Designing an antibody Fv against the FAS1 domain of mouse periostin

Target, a FAS1 domain of mouse periostin: EKSLHDKLRQDKRFSIFLSLLEAADLKDLLTQPGDWTLFAPTNDAFKGMTSEERELLIGDKNALQNIILYHLTPGVYIGKGFEPGVTNILKTTQGSKIYLKGVNETLLVNELKSKESDIMTTNGVIHVVDKLL

Starting antibody Fv: VH: QVQLVQSGAEVKKPGSSVKVSCKASGGTSTSPYVSWVRQAPGQGLEYLGWINTNSGKTKYNEKFKGRVTITADKSTSTAYMELSSLRSEDTAVYYCARPDRGIPLPGDFVAYWGQGTMVTVSS VL: DVVMTQSPLSLPVTLGQPASISCRSSQSLLNSFGNNALYWFQQRPGQSPRRLIYKASDRDSGVPDRFSGSGSGTDFTLKISRVEAEDVGVYYCMQGLKLILTFGQGTKLEIK

Here is the predicted structure of the unmutated complex.
């Protein structure tokens, strides 16, 4: 049985996101009990950042925490469970709205195509994105 | 509507130090970075360095390393720039500047400018 | 250090006529996102600098559309399509690629 955290830890695509969790003092976030939806950015989401830009990303812990918490939503939202073409509005743990839509068996997150979706875990579901939301 | 309000003009003797303050008011600042830039009379703009007011981390232009110290007091929302061992060529208007967004690109560091503080170094 | 070089340094222009200012950097300003980290500032007499252009070509809020920026890599241009009296001042380019920012020497625009 693997939590959100365990699933990310075993997959090399998420090494940068996990390091951001640690930098933000949120390392225990993804082990929290409950039913969560995580929009997990791969390392490709950070490819466009220079070392200077990455330094600025981690230079404000509160801002980084808000970015990370935007990727987490209470409740389990399976992409296959959405009515096709209908935009669903959820409120993230950060507090802002996120827009989900199923199109042609692909989950769109703020109009971005997910790379992979519906990865089930013991405490939620993971949808993989290749851009930072 | 963030405003950056700087301390008043200063006249200093060579060899002394000056400390200029910069207080954010009138709005919500979303970024901890404060930058300092100077402009000698009739001359161009010269970047001195920055501070991250949350972490205390600083970075200085190597031209001024050893003479410039940038500090901040979070309780008063005020940043300070101190320049030591003053010379006549340090006569300039000193500006503070702040980003317009919470996670800035480097060029965003000087999006909002204070009114400037004239520092005159004269015998 | 990234060196920024402007030309001309003095630019007298007739009201209503176009103006053009060049800025050259000592190294490419193209960042990892494909954007040019080149900025233009206006400093009117007696005032603090004001940002006009970011990303080489994007106008800041409230900047009239007669101002336009162009260029890529190391060579950049600010154009004013029709100079107005309020455009008098000094214009600076700036690189925003490195954490220590550098400015061009400035171009003083005057009405002749």
């Amino acid at each position: 049985e693997k939590s959100l955290h365990d699933k990310l830890r075993q997959d090399k695509r998420f090494s940068i996101f996990l390091s951001l969790l640690e930098a933000a003092d949120l390392k225990d976030l993804l082990t929290q009990p409950g039913d969560w939806t995580l929009f997990a950015p791969t390392n490709d989401a950070f490819k466009g950042m220079t070392s200077e830009e990455r330094e600025l990303l981690i230079g404000d812990k509160n801002a980084l925490q808000n970015i990370i918490l935007y990727h987490l939503t209470p409740g389990v939202y399976i992409g296959k469970g959405f009515e096709p073409g209908v935009t669903n509005i959820l409120k993230t743990t950060q507090g802002s709205k996120i827009y989900l839509k199923g199109v042609n068996e692909t989950l769109l997150v703020n109009e971005l195509k997910s790379k992979e979706s519906d990865i089930m875990t013991t405490n939620g579901v993971i949808h993989v994105v290749d851009k930072l939301l | 509507q963030v405003q950056l309000v700087q301390s008043g003009a200063e006249v200093k003797k060579p060899g002394s130090s000056v400390k200029v303050s910069c207080k954010a008011s009138g709005g919500t600042s979303t970024s901890p970075y404060v930058s300092w830039v100077r402009q000698a009379p009739g001359q161009g703009l010269e970047y001195l360095g920055w501070i991250n007011t949350n972490s205390g981390k600083t970075k200085y232009n190597e031209k001024f390393k050893g003479r410039v110290t940038i500090t901040a007091d979070k309780s008063t929302s005020t940043a300070y720039m101190e320049l030591s061992s003053l010379r006549s060529e340090d006569t300039a208007v000193y500006y503070c500047a702040r980003p317009d967004r919470g996670i800035p690109l480097p060029g965003d560091f000087v999006a909002y400018w204070g009114q400037g503080t004239m520092v005159t170094v004269s015998s | 250090d990234v060196v920024m070089t402007q030309s001309p340094l003095s630019l007298p222009v007739t009201l209503g006529q176009p103006a053009s200012i060049s800025c050259r950097s000592s190294q490419s300003l193209l960042n990892s996102f494909g954007n040019n980290a080149l900025y233009w500032f206006q400093q009117r007499p007696g005032q603090s600098p004001r940002r006009l252009i970011y990303k080489a070509s994007d106008r800041d809020s409230g900047v009239p559309d007669r101002f336009s920026g162009s260029g890529s890599g190391t060579d950049f241009t600010l154009k004013i399509s029709r100079v107005e009296a309020e455009d008098v001042g000094v214009y600076y380019c700036m690189q925003g690629l490195k954490l220590i920012l550098t400015f061009g020497q400035g171009t003083k625009l005057e009405i002749k």

The site is a largely helical patch of the target. It combines hydrophobic Leu56, Leu57, Ala63 and Ile67 with acidic Glu52, Glu53 and Glu55, along with Gly59 and Asn62. Loops contribute Gly48, Met49, Thr50, Asp60 and Leu132.

Antibody residues carry the prefix H: for the heavy chain or L: for the light chain, and residues without a prefix belong to periostin. Numbering is sequential along each chain. All structures and binding effects here are predicted by computation, and none is measured.

Each mutant is compared with the best design so far, initially the starting Fv. That Fv cannot be placed reliably on the target, so its contacts are unknown.

1. What happens when H:G102S in CDR-H3 is paired with L:L99A in CDR-L3? The mutant ranks lower and is set aside. Serine restricts a flexible glycine position, while alanine removes most of a hydrophobic side chain. This pair alone cannot show which change matters.

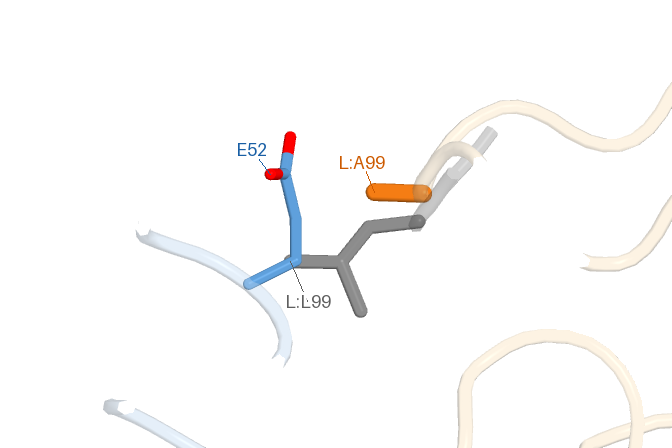
L:L99A near Glu52, with the previous binder overlaid on the new pose, the old side chain in gray, the new in orange and the target residue in blue. The close-ups each come from a single predicted structure, whose polar contacts are dashed; the discussion ignores those that don't recur across predictions.

2. How does the Fv respond to H:Y33H, H:P104F, H:L105Y and L:F33T? Together they are predicted to diminish binding. CDR-H3 gains two aromatic rings and loses a rigid proline, while CDR-H1 and CDR-L1 each trade a large aromatic residue for a smaller one. No dependable contacts are available to explain the drop.

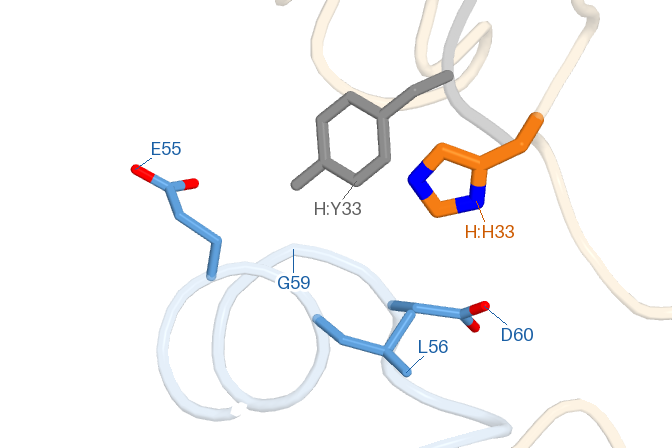
H:Y33H beside Glu55, Leu56, Gly59 and Asp60.

3. What comes of combining H:T53I, H:R101L, H:I103S and L:L99A? The rank is about the same, so the starting design stays. CDR-H2 becomes more hydrophobic, CDR-L3 loses bulk, and CDR-H3 gives up a positive charge and an isoleucine while gaining a leucine. These effects may be small, or they may cancel.

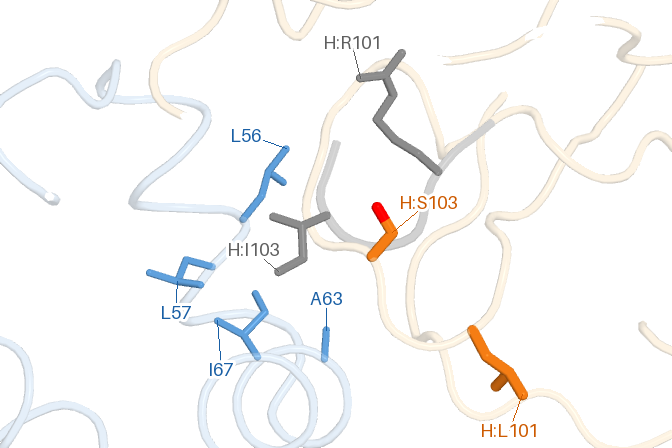
H:I103S and H:R101L with Leu56, Leu57, Ala63 and Ile67.

4. Do H:Y33F and H:P106V alter the ranking? Yes, this mutant ranks lower. Phenylalanine keeps the CDR-H1 ring but lacks its hydrogen-bonding hydroxyl, and valine frees the CDR-H3 backbone from proline's constraint. Either loss could be responsible.

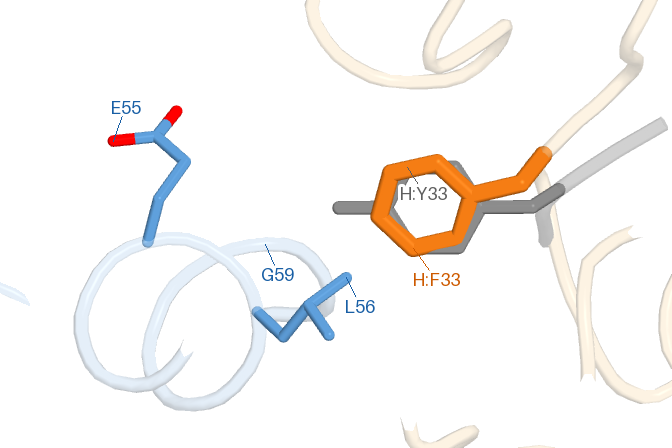
H:Y33F near Glu55, Leu56 and Gly59.

5. Where do H:N54D, H:I103S, L:A37V and L:L99G leave the design? It probably ranks lower, and the set is not kept. Both CDR3 loops lose a hydrophobic side chain, CDR-L1 gains a little bulk, and CDR-H2 gains a negative charge. That charge might suit an acidic site poorly, but its effect is not isolated.

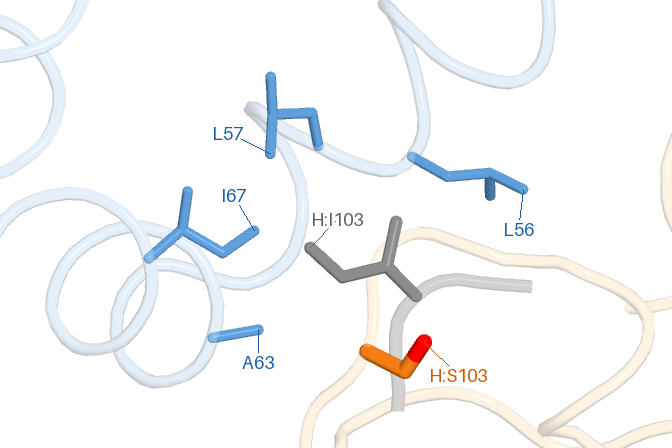
H:I103S alongside Leu56, Leu57, Ala63 and Ile67.

6. What does L:L99A do alone? Predicted binding is essentially unchanged, and the starting design is retained. The leucine side chain seems dispensable in this background, which points to H:G102S as the liability in mutant 1.

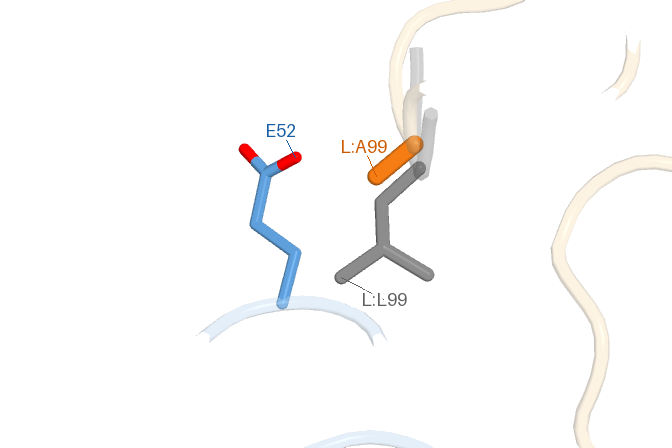
L:L99A and Glu52, with the previous binder superimposed on the new pose.

7. How does H:K57N fare with L:L97A? The pair is predicted to diminish binding. It removes a positive charge from CDR-H2 and hydrophobic surface from CDR-L3. Weaker attraction to the target's acidic residues is a possible reason, though no reliable contact confirms it.

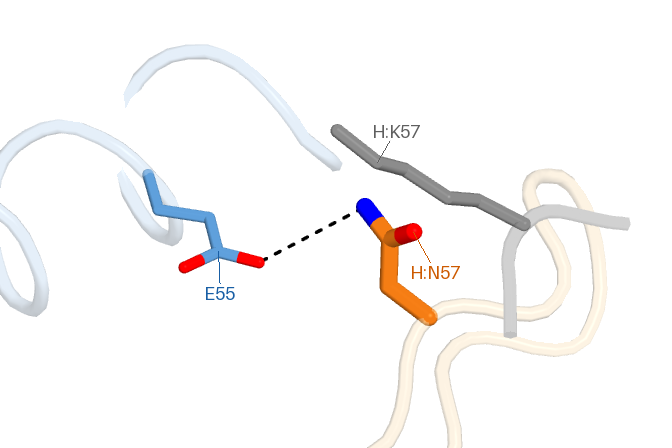
H:K57N next to Glu55.

8. What follows from H:W50K plus H:I103L? The mutant ranks lower. A broad aromatic surface in CDR-H2 becomes a flexible, charged chain, while the CDR-H3 residue changes only its branching. Losing tryptophan is the larger chemical change, but the two effects cannot be separated.

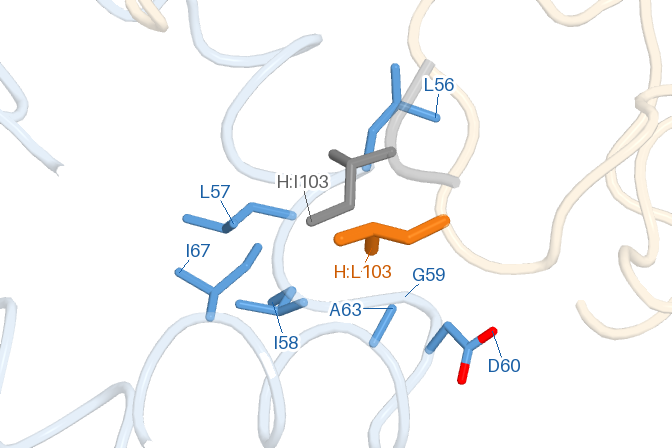
H:I103L with the stretch from Leu56 to Asp60, plus Ala63 and Ile67.

9. What is the effect of H:G102S by itself? It is predicted to diminish binding, in agreement with mutants 1 and 6. Glycine can adopt backbone angles that other residues disfavor, so CDR-H3 may need that freedom here, or may lack room for a side chain.

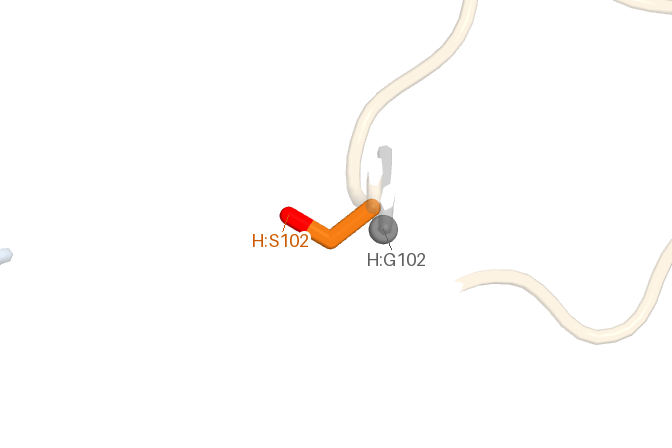
H:G102S, with the previous binder overlaid on the new pose and no target residue near enough to draw.

10. How do H:Y33L and H:L105H perform together? They rank lower than the best design so far. CDR-H1 loses a ring and a hydroxyl, and a hydrophobic CDR-H3 position becomes more polar. Histidine, phenylalanine and leucine at H:33 have all appeared in lower-ranking mutants, suggesting a preference for tyrosine, although each comes with other substitutions.

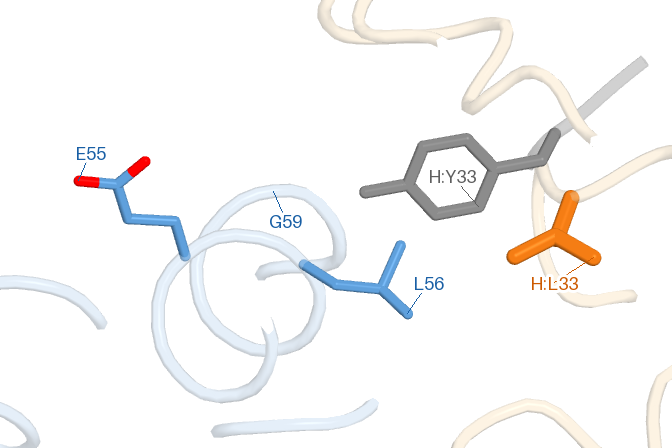
H:Y33L beside Glu55, Leu56 and Gly59.

11. What if CDR-L1 receives L:S32L? This substitution is predicted to diminish binding. A small side chain able to form hydrogen bonds gives way to a larger, nonpolar one. The position may need polarity or compactness, though the uncertain placement of the Fv leaves that an inference.

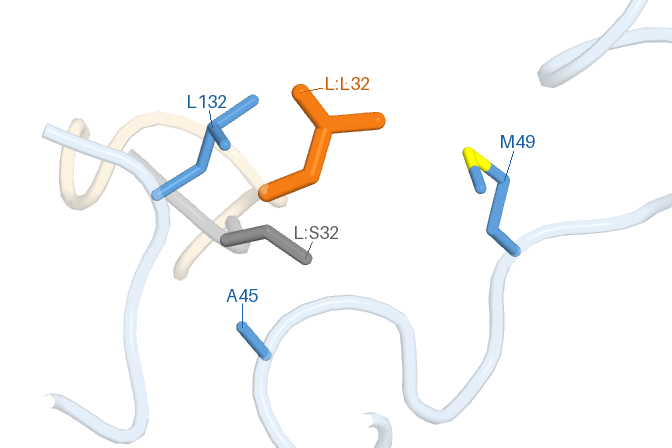
L:S32L near Ala45, Met49 and Leu132, with the previous binder fitted onto the new pose.

12. What results from H:P32K, H:N52T, H:L105N and L:L99W? The combination ranks lower. CDR-H1 exchanges a proline for a charged residue, CDR-H2 loses an amide, CDR-H3 becomes more polar, and CDR-L3 gains a bulky ring system. With four loops altered, the cause is unresolved.

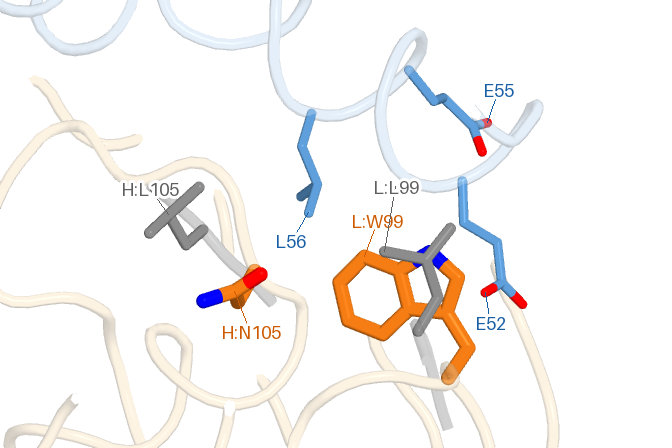
L:L99W and H:L105N near Glu52, Glu55 and Leu56, with the previous binder overlaid on the new pose.

13. How does H:G102N compare with the best design so far? It ranks lower. Asparagine and serine have now each been unfavorable as lone substitutions here, strengthening the inference that the loop depends on glycine's flexibility or small size.

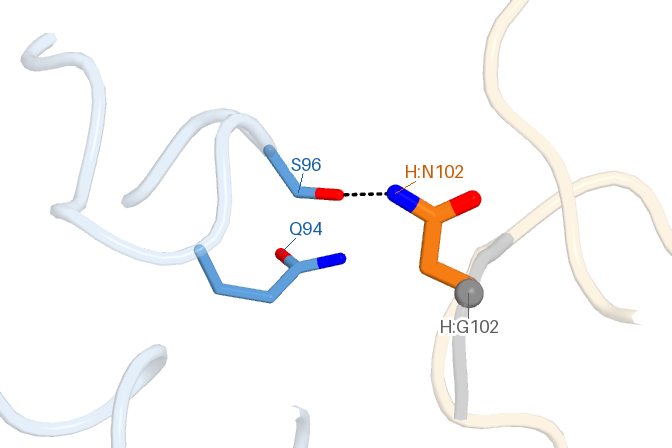
H:G102N near Gln94 and Ser96, with the previous binder superimposed on the new pose.

14. What do H:N54K, H:K57A, H:I103V and H:P106F do as a group? They are predicted to diminish binding. A positive charge moves within CDR-H2, while CDR-H3 has an isoleucine shortened and a proline replaced by an aromatic residue. Both mutants lacking H:Pro106 rank lower, but neither tests that loss alone.

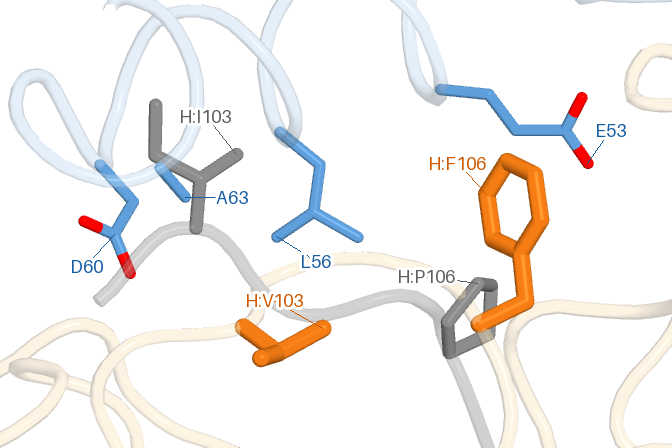
H:I103V and H:P106F near Glu53, Leu56, Asp60 and Ala63, with the previous binder fitted onto the new pose.

15. What happens with L:S32N, L:F33T, L:L97R and L:L99N? The rank hardly moves, and the starting design remains. Three hydrophobic light-chain residues become polar or charged at no clear net cost. Asparagine preserves polarity at L:32, unlike leucine in mutant 11, although the other substitutions could mask its effect.

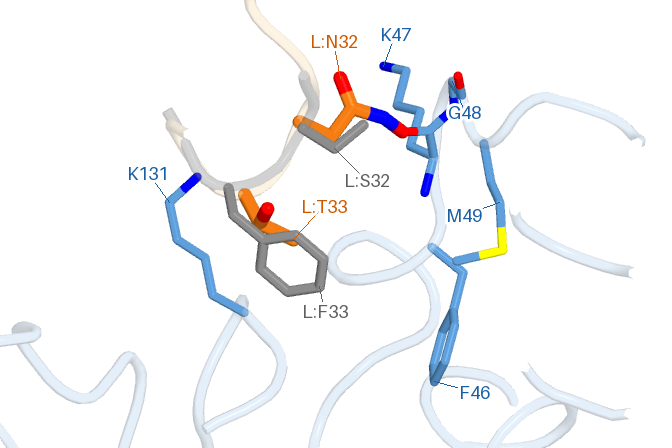
L:S32N and L:F33T near Phe46, Lys47, Gly48, Met49 and Lys131, with the previous binder overlaid on the new pose.

16. How does the Fv respond to H:L105I with L:N36I? The mutant ranks higher and becomes the best design so far. Where its parent has no dependable placement, this Fv has one that allows contacts to be read. H:Ile105 in CDR-H3 only grazes Leu56, and L:Ile36 in CDR-L1 makes no consistent contact with the target.

So little contact does not explain the gain. Isoleucine branches close to the backbone and limits its movement, so either substitution might steady a loop in a useful shape. Both are carried forward, with neither credited alone.

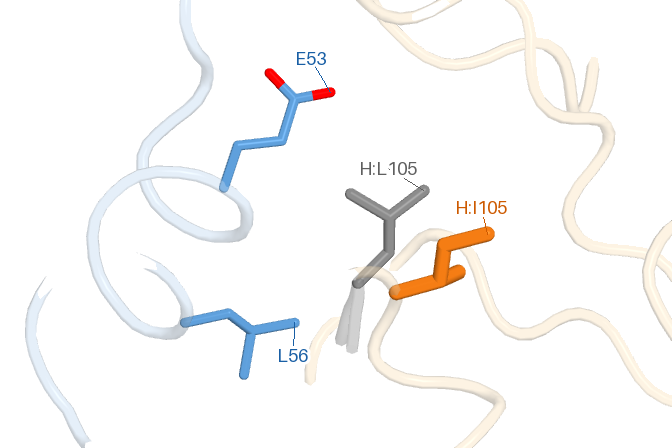
H:L105I beside Glu53 and Leu56.

17. What comes of adding H:S55N, H:D100E, H:D108E and L:L99A? The set is predicted to boost binding, and all four are kept. In CDR-L3, L:Leu99 previously rests against Glu52 and Glu55, whereas L:Ala99 forms a hydrogen bond to Glu52 through its backbone. The shorter side chain may let the main chain approach this acidic residue. In CDR-H2, H:Asn55 brushes Gly59, where serine has no persistent contact. The two CDR-H3 substitutions lengthen acidic side chains that have no stable target contact before or after.

Unchanged residues also gain contacts: H:Thr30 meets Asn62, H:Tyr33 hydrogen-bonds to the backbone of Leu56, and H:Trp50 lies against Leu56. This suggests a closer fit across the site. Since L:L99A alone is neutral in mutant 6, any benefit from it would seem to depend on the other changes.

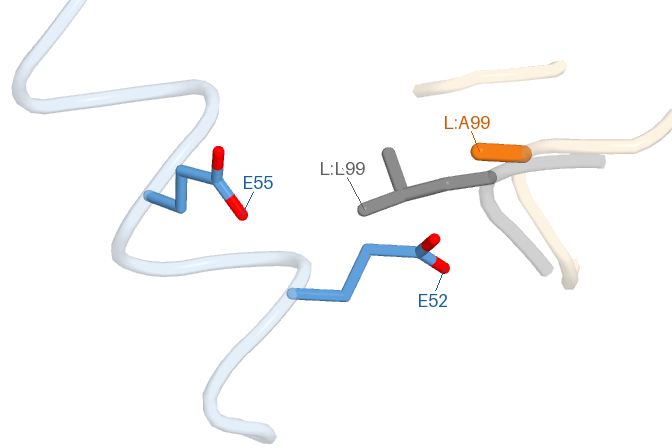
L:L99A with Glu52 and Glu55.

18. What does H:E100S do in this background? It ranks slightly higher and is kept. Neither glutamate nor serine at this CDR-H3 position holds a contact with the target, so direct interactions do not account for the difference. Removing a negative charge may ease longer-range repulsion from the acidic site, or the smaller residue may fit the loop better.

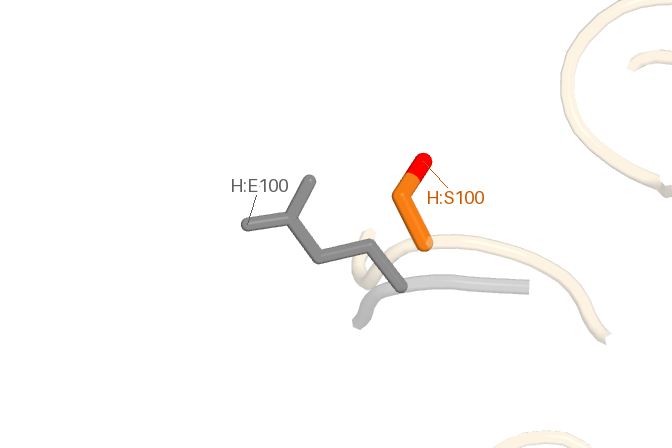
H:E100S, with no target residue near enough to draw.

Mutant 18 is the best design overall and ranks far higher than the start, with moderate confidence in its predicted interface. It carries H:S55N, H:D100S, H:L105I, H:D108E, L:N36I and L:L99A.

Final antibody Fv: VH: QVQLVQSGAEVKKPGSSVKVSCKASGGTSTSPYVSWVRQAPGQGLEYLGWINTNNGKTKYNEKFKGRVTITADKSTSTAYMELSSLRSEDTAVYYCARPSRGIPIPGEFVAYWGQGTMVTVSS VL: DVVMTQSPLSLPVTLGQPASISCRSSQSLLNSFGNIALYWFQQRPGQSPRRLIYKASDRDSGVPDRFSGSGSGTDFTLKISRVEAEDVGVYYCMQGLKAILTFGQGTKLEIK

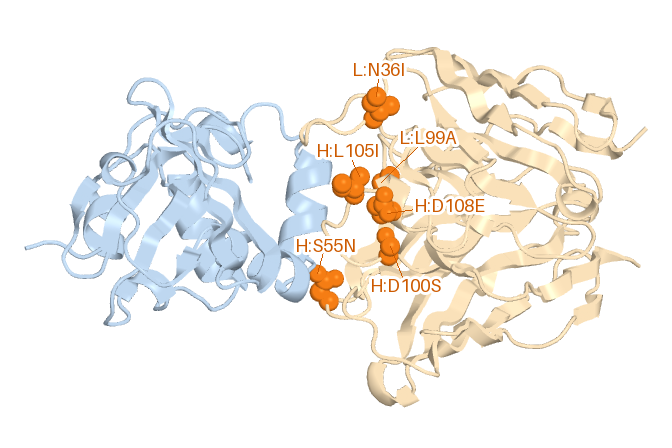
The whole final complex, with the target in pale blue, the binder in pale orange and side chains that differ from the start as orange spheres.

Against this target, the predictions favor a hydrophobic cradle around Leu56, built from the aromatic rings of H:Tyr33, H:Trp50 and H:Phe109 and from H:Pro104 and H:Pro106. H:Pro104 also reaches Leu57 and Asp60, and H:Ile103 extends the nonpolar contact to Ile67. Around this core, H:Thr30 sits against Asn62, H:Pro32 against Asp60, and L:Phe33 against Met49 and Glu53. All of these binder residues are present from the start, so the retained substitutions may act mainly by positioning them.

The predictions also favor polar partners for the target's exposed backbone and glutamates. H:Tyr33, H:Asn52 and L:Ser32 hydrogen-bond to the backbone at Leu56, Gly59 and Gly48, respectively, and L:Ser32 also bonds to Glu53. Glu52 takes a salt bridge from the positively charged H:Lys59 and a backbone hydrogen bond from the small L:Ala99. At H:100, neutral serine is slightly preferred to glutamate.

The clearest changes to avoid, each tested alone in the starting design, are serine or asparagine in place of H:Gly102 and leucine in place of L:Ser32. Replacing H:Tyr33, H:Trp50 or the CDR-H3 prolines at H:104 and H:106 also looks unfavorable, though that evidence comes only from combined substitutions. The predictions favor keeping this aromatic and proline-rich core intact while adjusting the residues around it.